User: The target is a DUF982 domain-containing protein from Chelativorans.

Target sequence: MKEKRWSEKVSVQGEGDIIFDIVSVRQAAEFLILHWPEAHSGSWKHVHAQTACLDVLEGKRDAEDARRAFLEAAEEAGILSS

Starting antibody Fv, with heavy (HC) and light (LC) chains each numbered sequentially: VH: QVQLVQSGAEVKKPGSSVKVSCKASGYSISSLMIHWVRQAPGQGLEWMGWISAGPDSTQYNEKFKGRVTITADKSTSTAYMELSSLRSEDTAVYYCARLRGYNGYWGQGTTVTVSS VL: DIQMTQSPSSLSASVGDRVTITCKASQNIYDLLAWYQQKPGKAPKSLISSASTLQSGVPSRFSGSGSGTDFTLTISSLQPEDFATYFCQQVLTYPYTFGQGTKVEIK

Backbone model:
């Protein structure tokens, strides 16, 4: 379906120190739901980022809002790779 | 090596409550997200909610909201699911599960029977 | 709630058969679908995440495909230990609903 690409990639560290380059809201939603660090799963920022991504995919919100929410959640979880 | 070990079977009367435990072996519960899923006899699986003890947050299936409370005790690495105001249709096997990436694990299940 | 509909509800097959089970979502769930295997009296076992990613220790005869609303679990050559009930689950949004199950029986 729609990717809903955002302006600049966000690089995050997954399991096994694998780096994921997230370039779209769809990719972000997938990472938030399936690959998030378990110790930070369900935090307010994690849930907020998931909600923001879903709102964008439904056409209710700007992709850059979801990117910002994703960055804040990733920073909290300590997985930003930049 | 990671295992989820649940408390034993329970027989309950309508209107009472049940509290099922789920002990995470080899891990602190603070590093896990634990889901609760139930299965009535001869039926499919039904997601009840999750707890993430690290951020101290929960999410519930609205169907059970108001009757279910999911908690965790970090000192014993144990999650709990309490279901109140029990009815006969709550008779089921209750599972806790760690549903993560490539490493999904399920507890052995706890049979709860609600009968007069 | 997102409805998950499996087909068929049950099937009979012989060892060595190729088995295909489908799962349909009531709305787009992208690839946010998991598959589980359950044997009688046992807890479910996770098979596949993200529509197509095999869980650790799952035999390669299991494969998953699909995205959007239509998903398929395939067992390329059925083995005696594969007789079980299979469930799909969407993990896009709460509640994380399951399909009703597909029972695979010996012919």
């Amino acid at each position: 379906m729609k990717e809903k690409r955002w302006s600049e990639k966000v690089s995050v560290q997954g399991e096994g120190d694998i780096i994921f380059d997230i370039v779209s809201v769809r990719q972000a939603a997938e990472f938030l739901i399936l690959h998030w660090p378990e110790a930070h799963s369900g935090s307010w920022k994690h849930v907020h980022a998931q909600t923001a991504c879903l709102d964008v995919l439904e056409g209710k919100r700007d992709a850059e809002d979801a990117r910002r929410a994703f960055l804040e959640a990733a920073e909290e979880a300590g997985i930003l790779s930049s | 090596q990671v295992q989820l070990v649940q408390s034993g079977a329970e027989v309950k009367k309508p209107g009472s409550s049940v509290k099922v435990s789920c002990k995470a072996s080899g891990y602190s519960i603070s590093s896990l997200m634990i889901h609760w899923v139930r299965q009535a006899p001869g039926q499919g699986l039904e997601w009840m909610g999750w707890i993430s003890a690290g951020p101290d947050s929960t999410q519930y299936n609205e169907k059970f909201k108001g009757r279910v409370t999911i908690t965790a005790d970090k000192s014993t690495s144990t999650a709990y699911m309490e279901l109140s105001s029990l009815r006969s249709e709550d008779t089921a096997v209750y599972y806790c599960a760690r549903l993560r990436g490539y490493n999904g694990y399920w507890g052995q299940g706890t049979t709860v029977t609600v009968s007069s | 709630d997102i409805q998950m509909t499996q087909s068929p509800s049950s099937l009979s097959a012989s060892v060595g058969d190729r088995v295909t089970i489908t799962c349909k979502a009531s709305q787009n769930i992208y690839d946010l679908l998991a598959w589980y295997q359950q044997k009688p009296g046992k807890a479910p076992k996770s098979l596949i995440s993200s529509a197509s990613t095999l869980q650790s220790g799952v035999p390669s005869r299991f494969s998953g495909s699909g995205s959007g609303t239509d998903f398929t679990l395939t067992i390329s050559s059925l083995q005696p230990e594969d007789f079980a009930t299979y469930f799909c689950q969407q993990v896009l949004t709460y509640p994380y609903t399951f399909g009703q199950g597909t029972k695979v029986e010996i012919k």

Expert: All structures and outcomes here are computed predictions, not measurements.

User: HC R100 forms salt bridges with target E15 and E38, while LC D31 sits near the like-charged target E30. If we introduce HC R100Q and LC D31Y, should we expect improvement?

Expert: No, expect a steep decline. The variant has no reliable pose. Neutral glutamine cannot replace those salt bridges, a plausible cause, though the tyrosine may contribute.

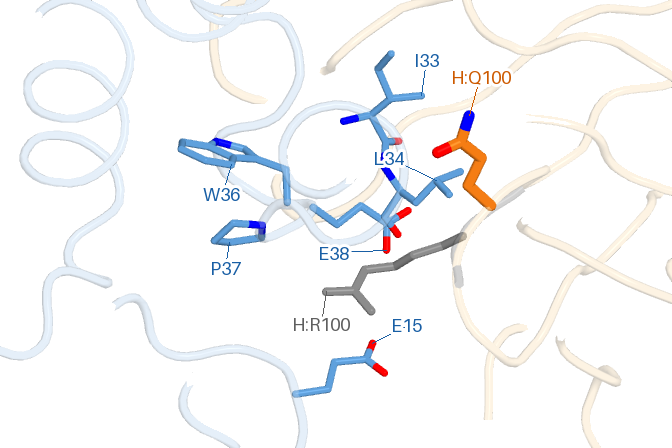
HC R100Q overlaid on the earlier pose near target E15 and E38, with the old side chain gray, the new orange and target residues blue. Throughout, dashed lines are the polar contacts of just the one model drawn; some don't hold up in repeat predictions, and the text doesn't count them.

User: LC L92 rests against target L54. How does binding shift, if at all, with LC L92I?

Expert: Predicted binding shifts upward, making this variant the template, the design that edits build on. Isoleucine keeps the same hydrophobic contact, so contacts alone don't explain the gain.

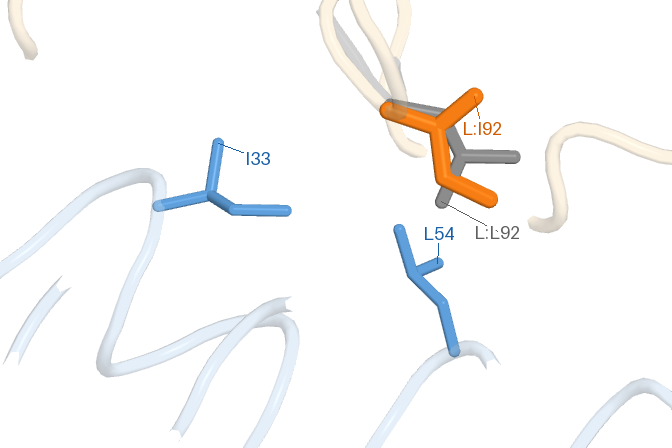
LC L92I beside target I33 and L54.

User: HC S52 hydrogen-bonds to the backbone of target S41. What's the verdict on HC S52L?

Expert: Very unfavorable: much weaker predicted binding, with no dependable pose. Leucine removes the hydroxyl and probably crowds the target loop.

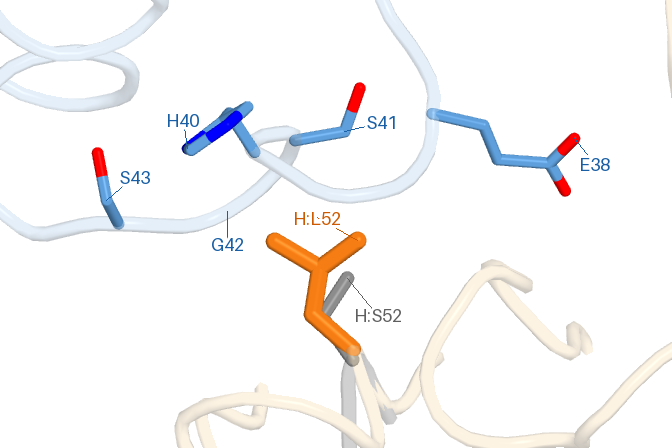
HC S52L overlaid on the earlier pose near target E38, S41 and G42.

User: Does binding get worse or better with HC S52D, at that same serine, plus LC V91T, where valine grazes target I33 and L34?

Expert: Much worse, most likely, and the pose is again uncertain. Aspartate brings negative charge near target E38, and threonine adds polarity beside hydrophobic residues. Either could be responsible.

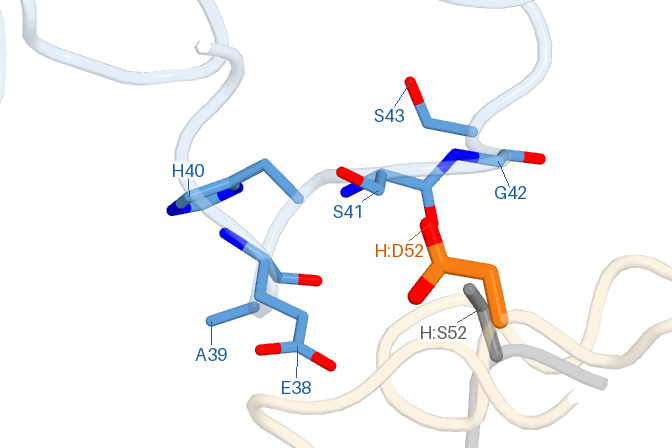
HC S52D overlaid on the earlier pose near target E38 and S41.

User: HC S57 hydrogen-bonds to the backbone of target G42. Should we expect HC S57N to help?

Expert: Yes, improvement is expected, and this becomes the template. Asparagine keeps the bond, perhaps at a more comfortable reach. Elsewhere, LC D31 gains a salt bridge with target R26, while LC Y30 leaves target M1.

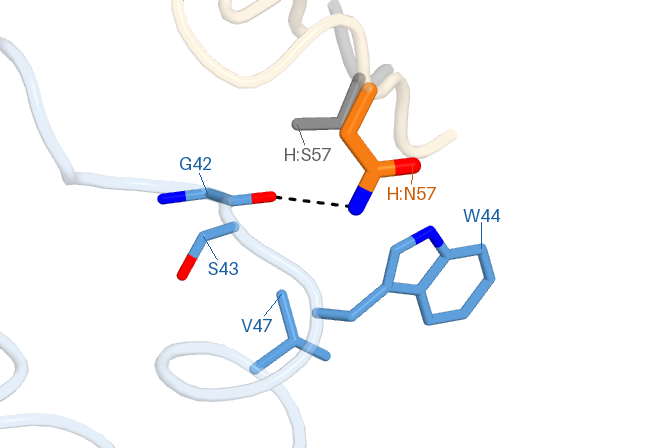
HC S57N beside target G42 and S43.

User: HC S31 brushes target E38 and A39. HC M33 contacts target S41 and bonds through its backbone to E38. How does binding shift with HC S31G and M33L?

Expert: It shifts downward in the prediction. Both positions keep their contacts, but HC L32 leaves target E38, and the salt bridges from HC R100 to target E15 and LC D31 to target R26 disappear. Glycine may loosen the loop, though neither edit is isolated.

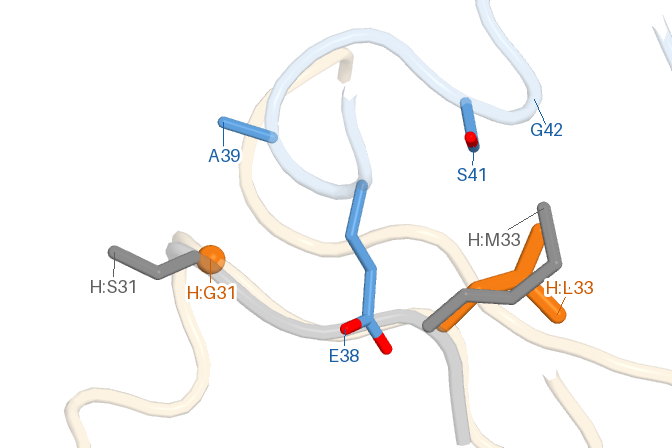
HC S31G and M33L beside target E38, A39 and S41.

User: HC P55 lies against target H40, G42 and S43, and HC G101 just reaches target L34. What's the verdict on HC P55N with G101A?

Expert: Favorable: stronger predicted binding, so both enter the template. HC N55 hydrogen-bonds to the backbone of target A39 and S41. HC A101 makes a backbone-to-backbone bond with target L34 and nestles against H35, while HC S52 now bonds to the target E38 backbone. Unlike proline, asparagine can donate hydrogen bonds, and alanine may steady its loop, but the credit can't be divided.

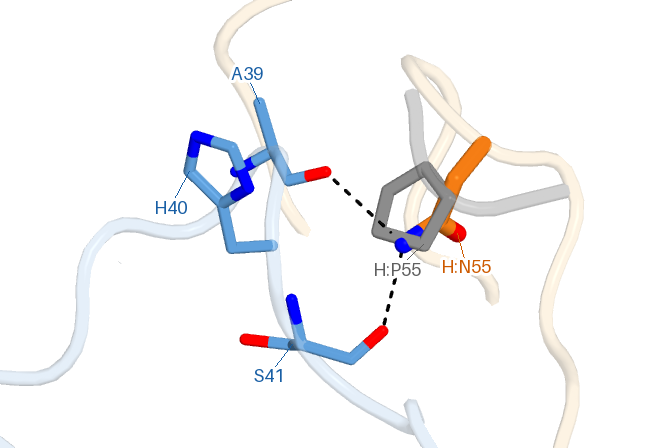
HC P55N near target A39, H40 and S41, with the old binder overlaid on the new pose.

User: HC M33 now both bonds to and leans on target E38, and LC V91 contacts target I33. Is binding worse or better with HC M33L and LC V91I?

Expert: Better, most likely, and the template takes both. Leucine preserves the E38 contacts, while the larger isoleucine covers target I33 and L34, plausibly filling that hydrophobic patch. LC Q27 also gains a hydrogen bond to target E58. M33L appeared in an earlier decline, so its effect may depend on the accompanying edit or the template.

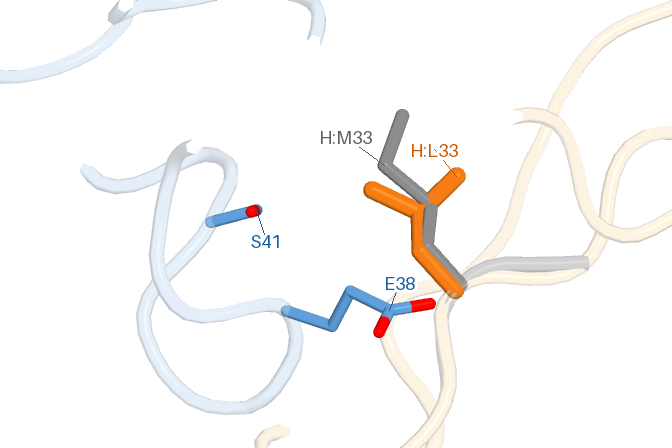
HC M33L beside target E38 and S41.

User: HC N55 bonds to the backbone of target A39 and S41, and LC N28 touches target L57. Should we expect improvement from HC N55Y with LC N28G?

Expert: No, expect a decline. Tyrosine hydrogen-bonds to target H40 and contacts S43 and E76, but gives up the backbone bonds. Glycine makes no lasting contact. Either loss could outweigh what the ring adds.

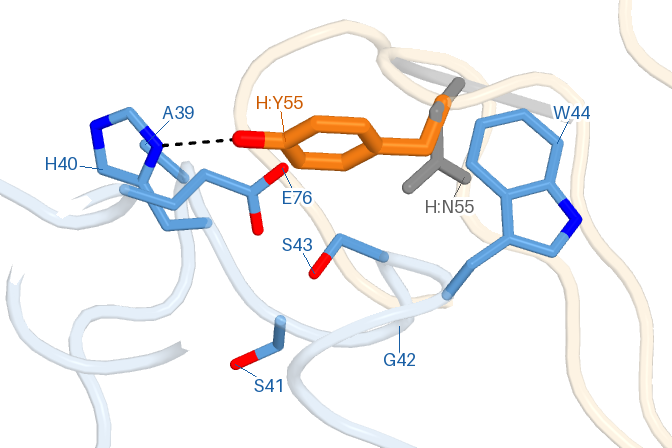
HC N55Y near target H40, S43 and E76, with the old binder overlaid on the new pose.

User: HC Q59 skims target V47, and LC L32 sits against target A29 and E30. How does binding shift with HC Q59F and LC L32H?

Expert: Predicted binding drops sharply, and no trustworthy pose emerges. Polar histidine may fit poorly against the target helix, or phenylalanine may be too bulky.

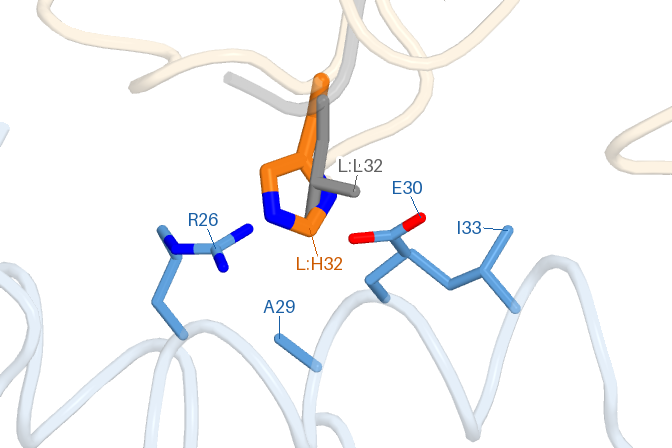
LC L32H beside target A29, E30 and I33.

User: HC G54 lightly touches target A39. What's the verdict on HC G54M?

Expert: Very unfavorable: much weaker predicted binding. Methionine presses against A39, but LC Q27, N28 and L32 lose target E58, L57 and A29, respectively. The added bulk may tilt the binder, or the loop may need glycine's flexibility.

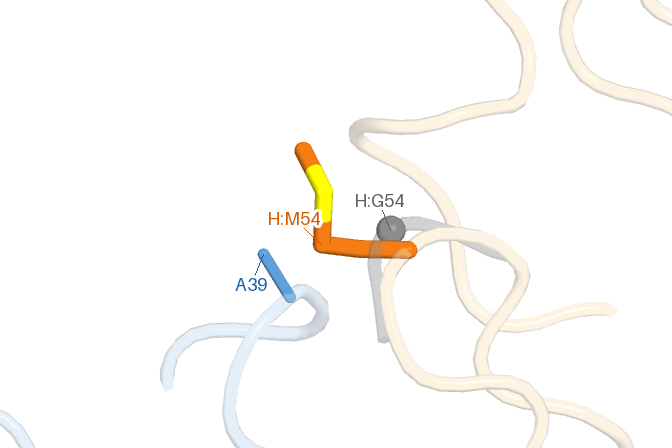
HC G54M beside target A39.

User: LC N28 touches target L57, and LC L32 meets target A29 and E30. Is binding worse or better with LC N28D and L32P?

Expert: Worse, most likely. Aspartate has no stable contact, proline meets target I33 instead, and the bond from LC Q27 to target E58 goes. Repulsion from E58 or a proline-distorted loop could explain it.

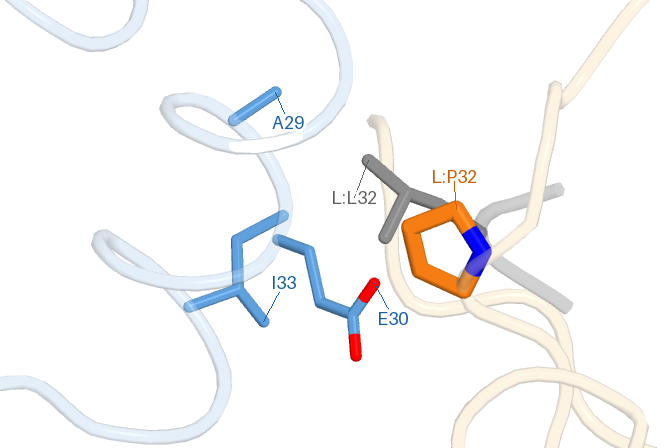
LC L32P beside target A29, E30 and I33.

User: HC S52 bonds to the target E38 backbone and rests against S41. Should we expect HC S52N to improve things?

Expert: No, expect a large decline. Asparagine bonds to the backbone of target E38, A39 and S41, yet HC N55 loses its bond to A39 and HC W50 leaves S41. Leucine, aspartate and asparagine all exceed serine in size, suggesting that space here is tight.

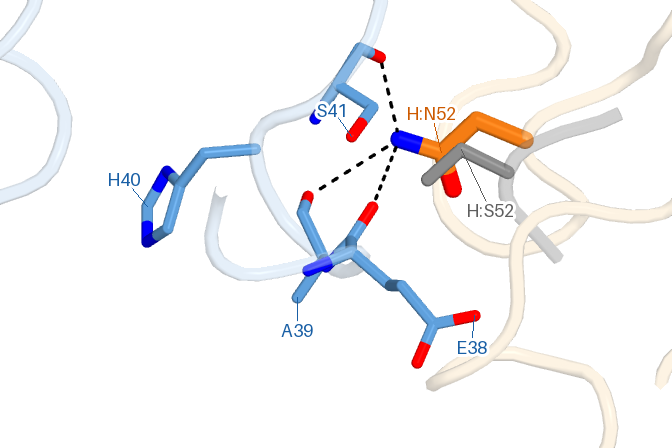
HC S52N beside target E38, A39 and S41.

User: LC Y30 covers target V25, R26 and L57, and LC D31 forms a salt bridge with R26. How does binding shift with LC Y30A and D31G?

Expert: Predicted binding hardly shifts, so the template stays. Alanine still touches R26 and L57, while glycine gives up the salt bridge. New contacts from LC S49, S50 and I92 to target L34, E30 and L57, respectively, may compensate.

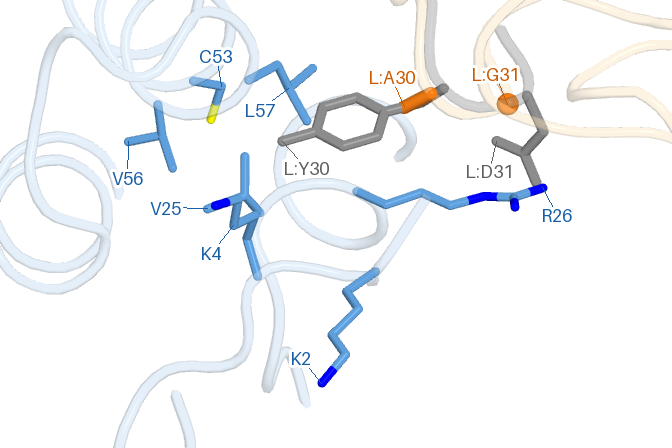
LC Y30A and D31G beside target V25, R26 and L57.

User: HC N57 now bonds to the backbone of target S41 and G42, and LC S49 grazes target L34. What's the verdict on HC N57G with LC S49T?

Expert: Unfavorable: weaker predicted binding. Threonine sits more firmly against L34, but glycine only brushes S41. The lost hydrogen bonds are the likelier cause, though the edits aren't separated.

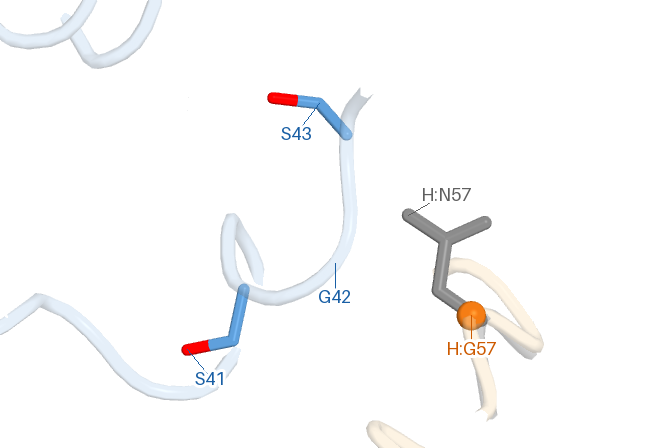
HC N57G beside target S41 and G42.

User: Is binding worse or better with HC N57V, replacing that same asparagine, plus LC I91A, where isoleucine covers target I33 and L34?

Expert: Much worse, most likely. Valine touches target G42 without hydrogen bonding, and alanine scarcely reaches I33. HC W50 also leaves the target loop, and HC A101 loses its bond to target L34. Both polar and hydrophobic anchoring seem to suffer.

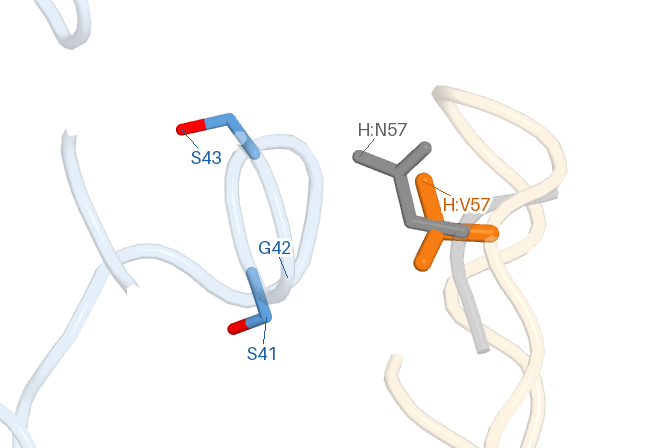
HC N57V beside target S41 and G42.

User: Which design is best overall?

Expert: The template carrying HC M33L, P55N, S57N and G101A with LC V91I and L92I. It is predicted to bind far better than the start, with a confidently modelled interface.

Final sequence: VH: QVQLVQSGAEVKKPGSSVKVSCKASGYSISSLLIHWVRQAPGQGLEWMGWISAGNDNTQYNEKFKGRVTITADKSTSTAYMELSSLRSEDTAVYYCARLRAYNGYWGQGTTVTVSS VL: DIQMTQSPSSLSASVGDRVTITCKASQNIYDLLAWYQQKPGKAPKSLISSASTLQSGVPSRFSGSGSGTDFTLTISSLQPEDFATYFCQQIITYPYTFGQGTKVEIK

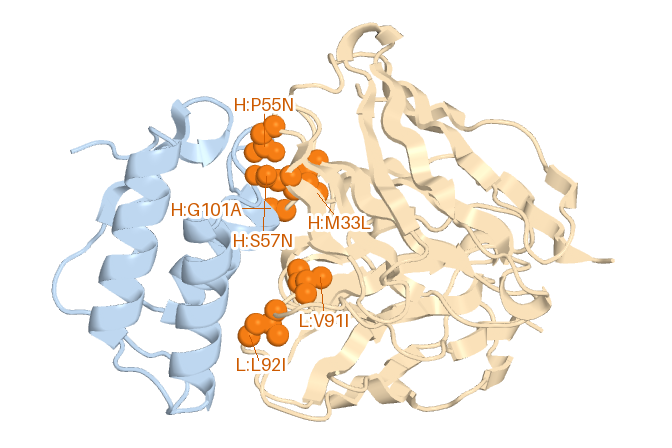
The final complex, with the target pale blue, the binder pale orange and side chains that differ from the start as orange spheres.

User: What does this target want from a binder?

Expert: The predictions favor positive charge facing target E15 and E38, supplied by HC R98 and R100. Along the target loop from E38 to G42, they favor compact hydrogen-bonding side chains that reach the backbone: serine at HC 52 and asparagine at HC 55 and 57, with HC L33 and W50 alongside.

On the target's helices, they favor aliphatic side chains: LC I91 against I33 and L34, LC I92 against L54, LC L32 against A29, and the small HC A101 beside H35. LC Y30 and D31 appear replaceable, at least together.

The clearest things to avoid are enlarging HC S52 or G54, even when that adds contacts. Evidence from paired edits also argues against neutralizing HC R100, removing the amides at HC 55 and 57, shrinking LC I91, or replacing LC N28 or L32.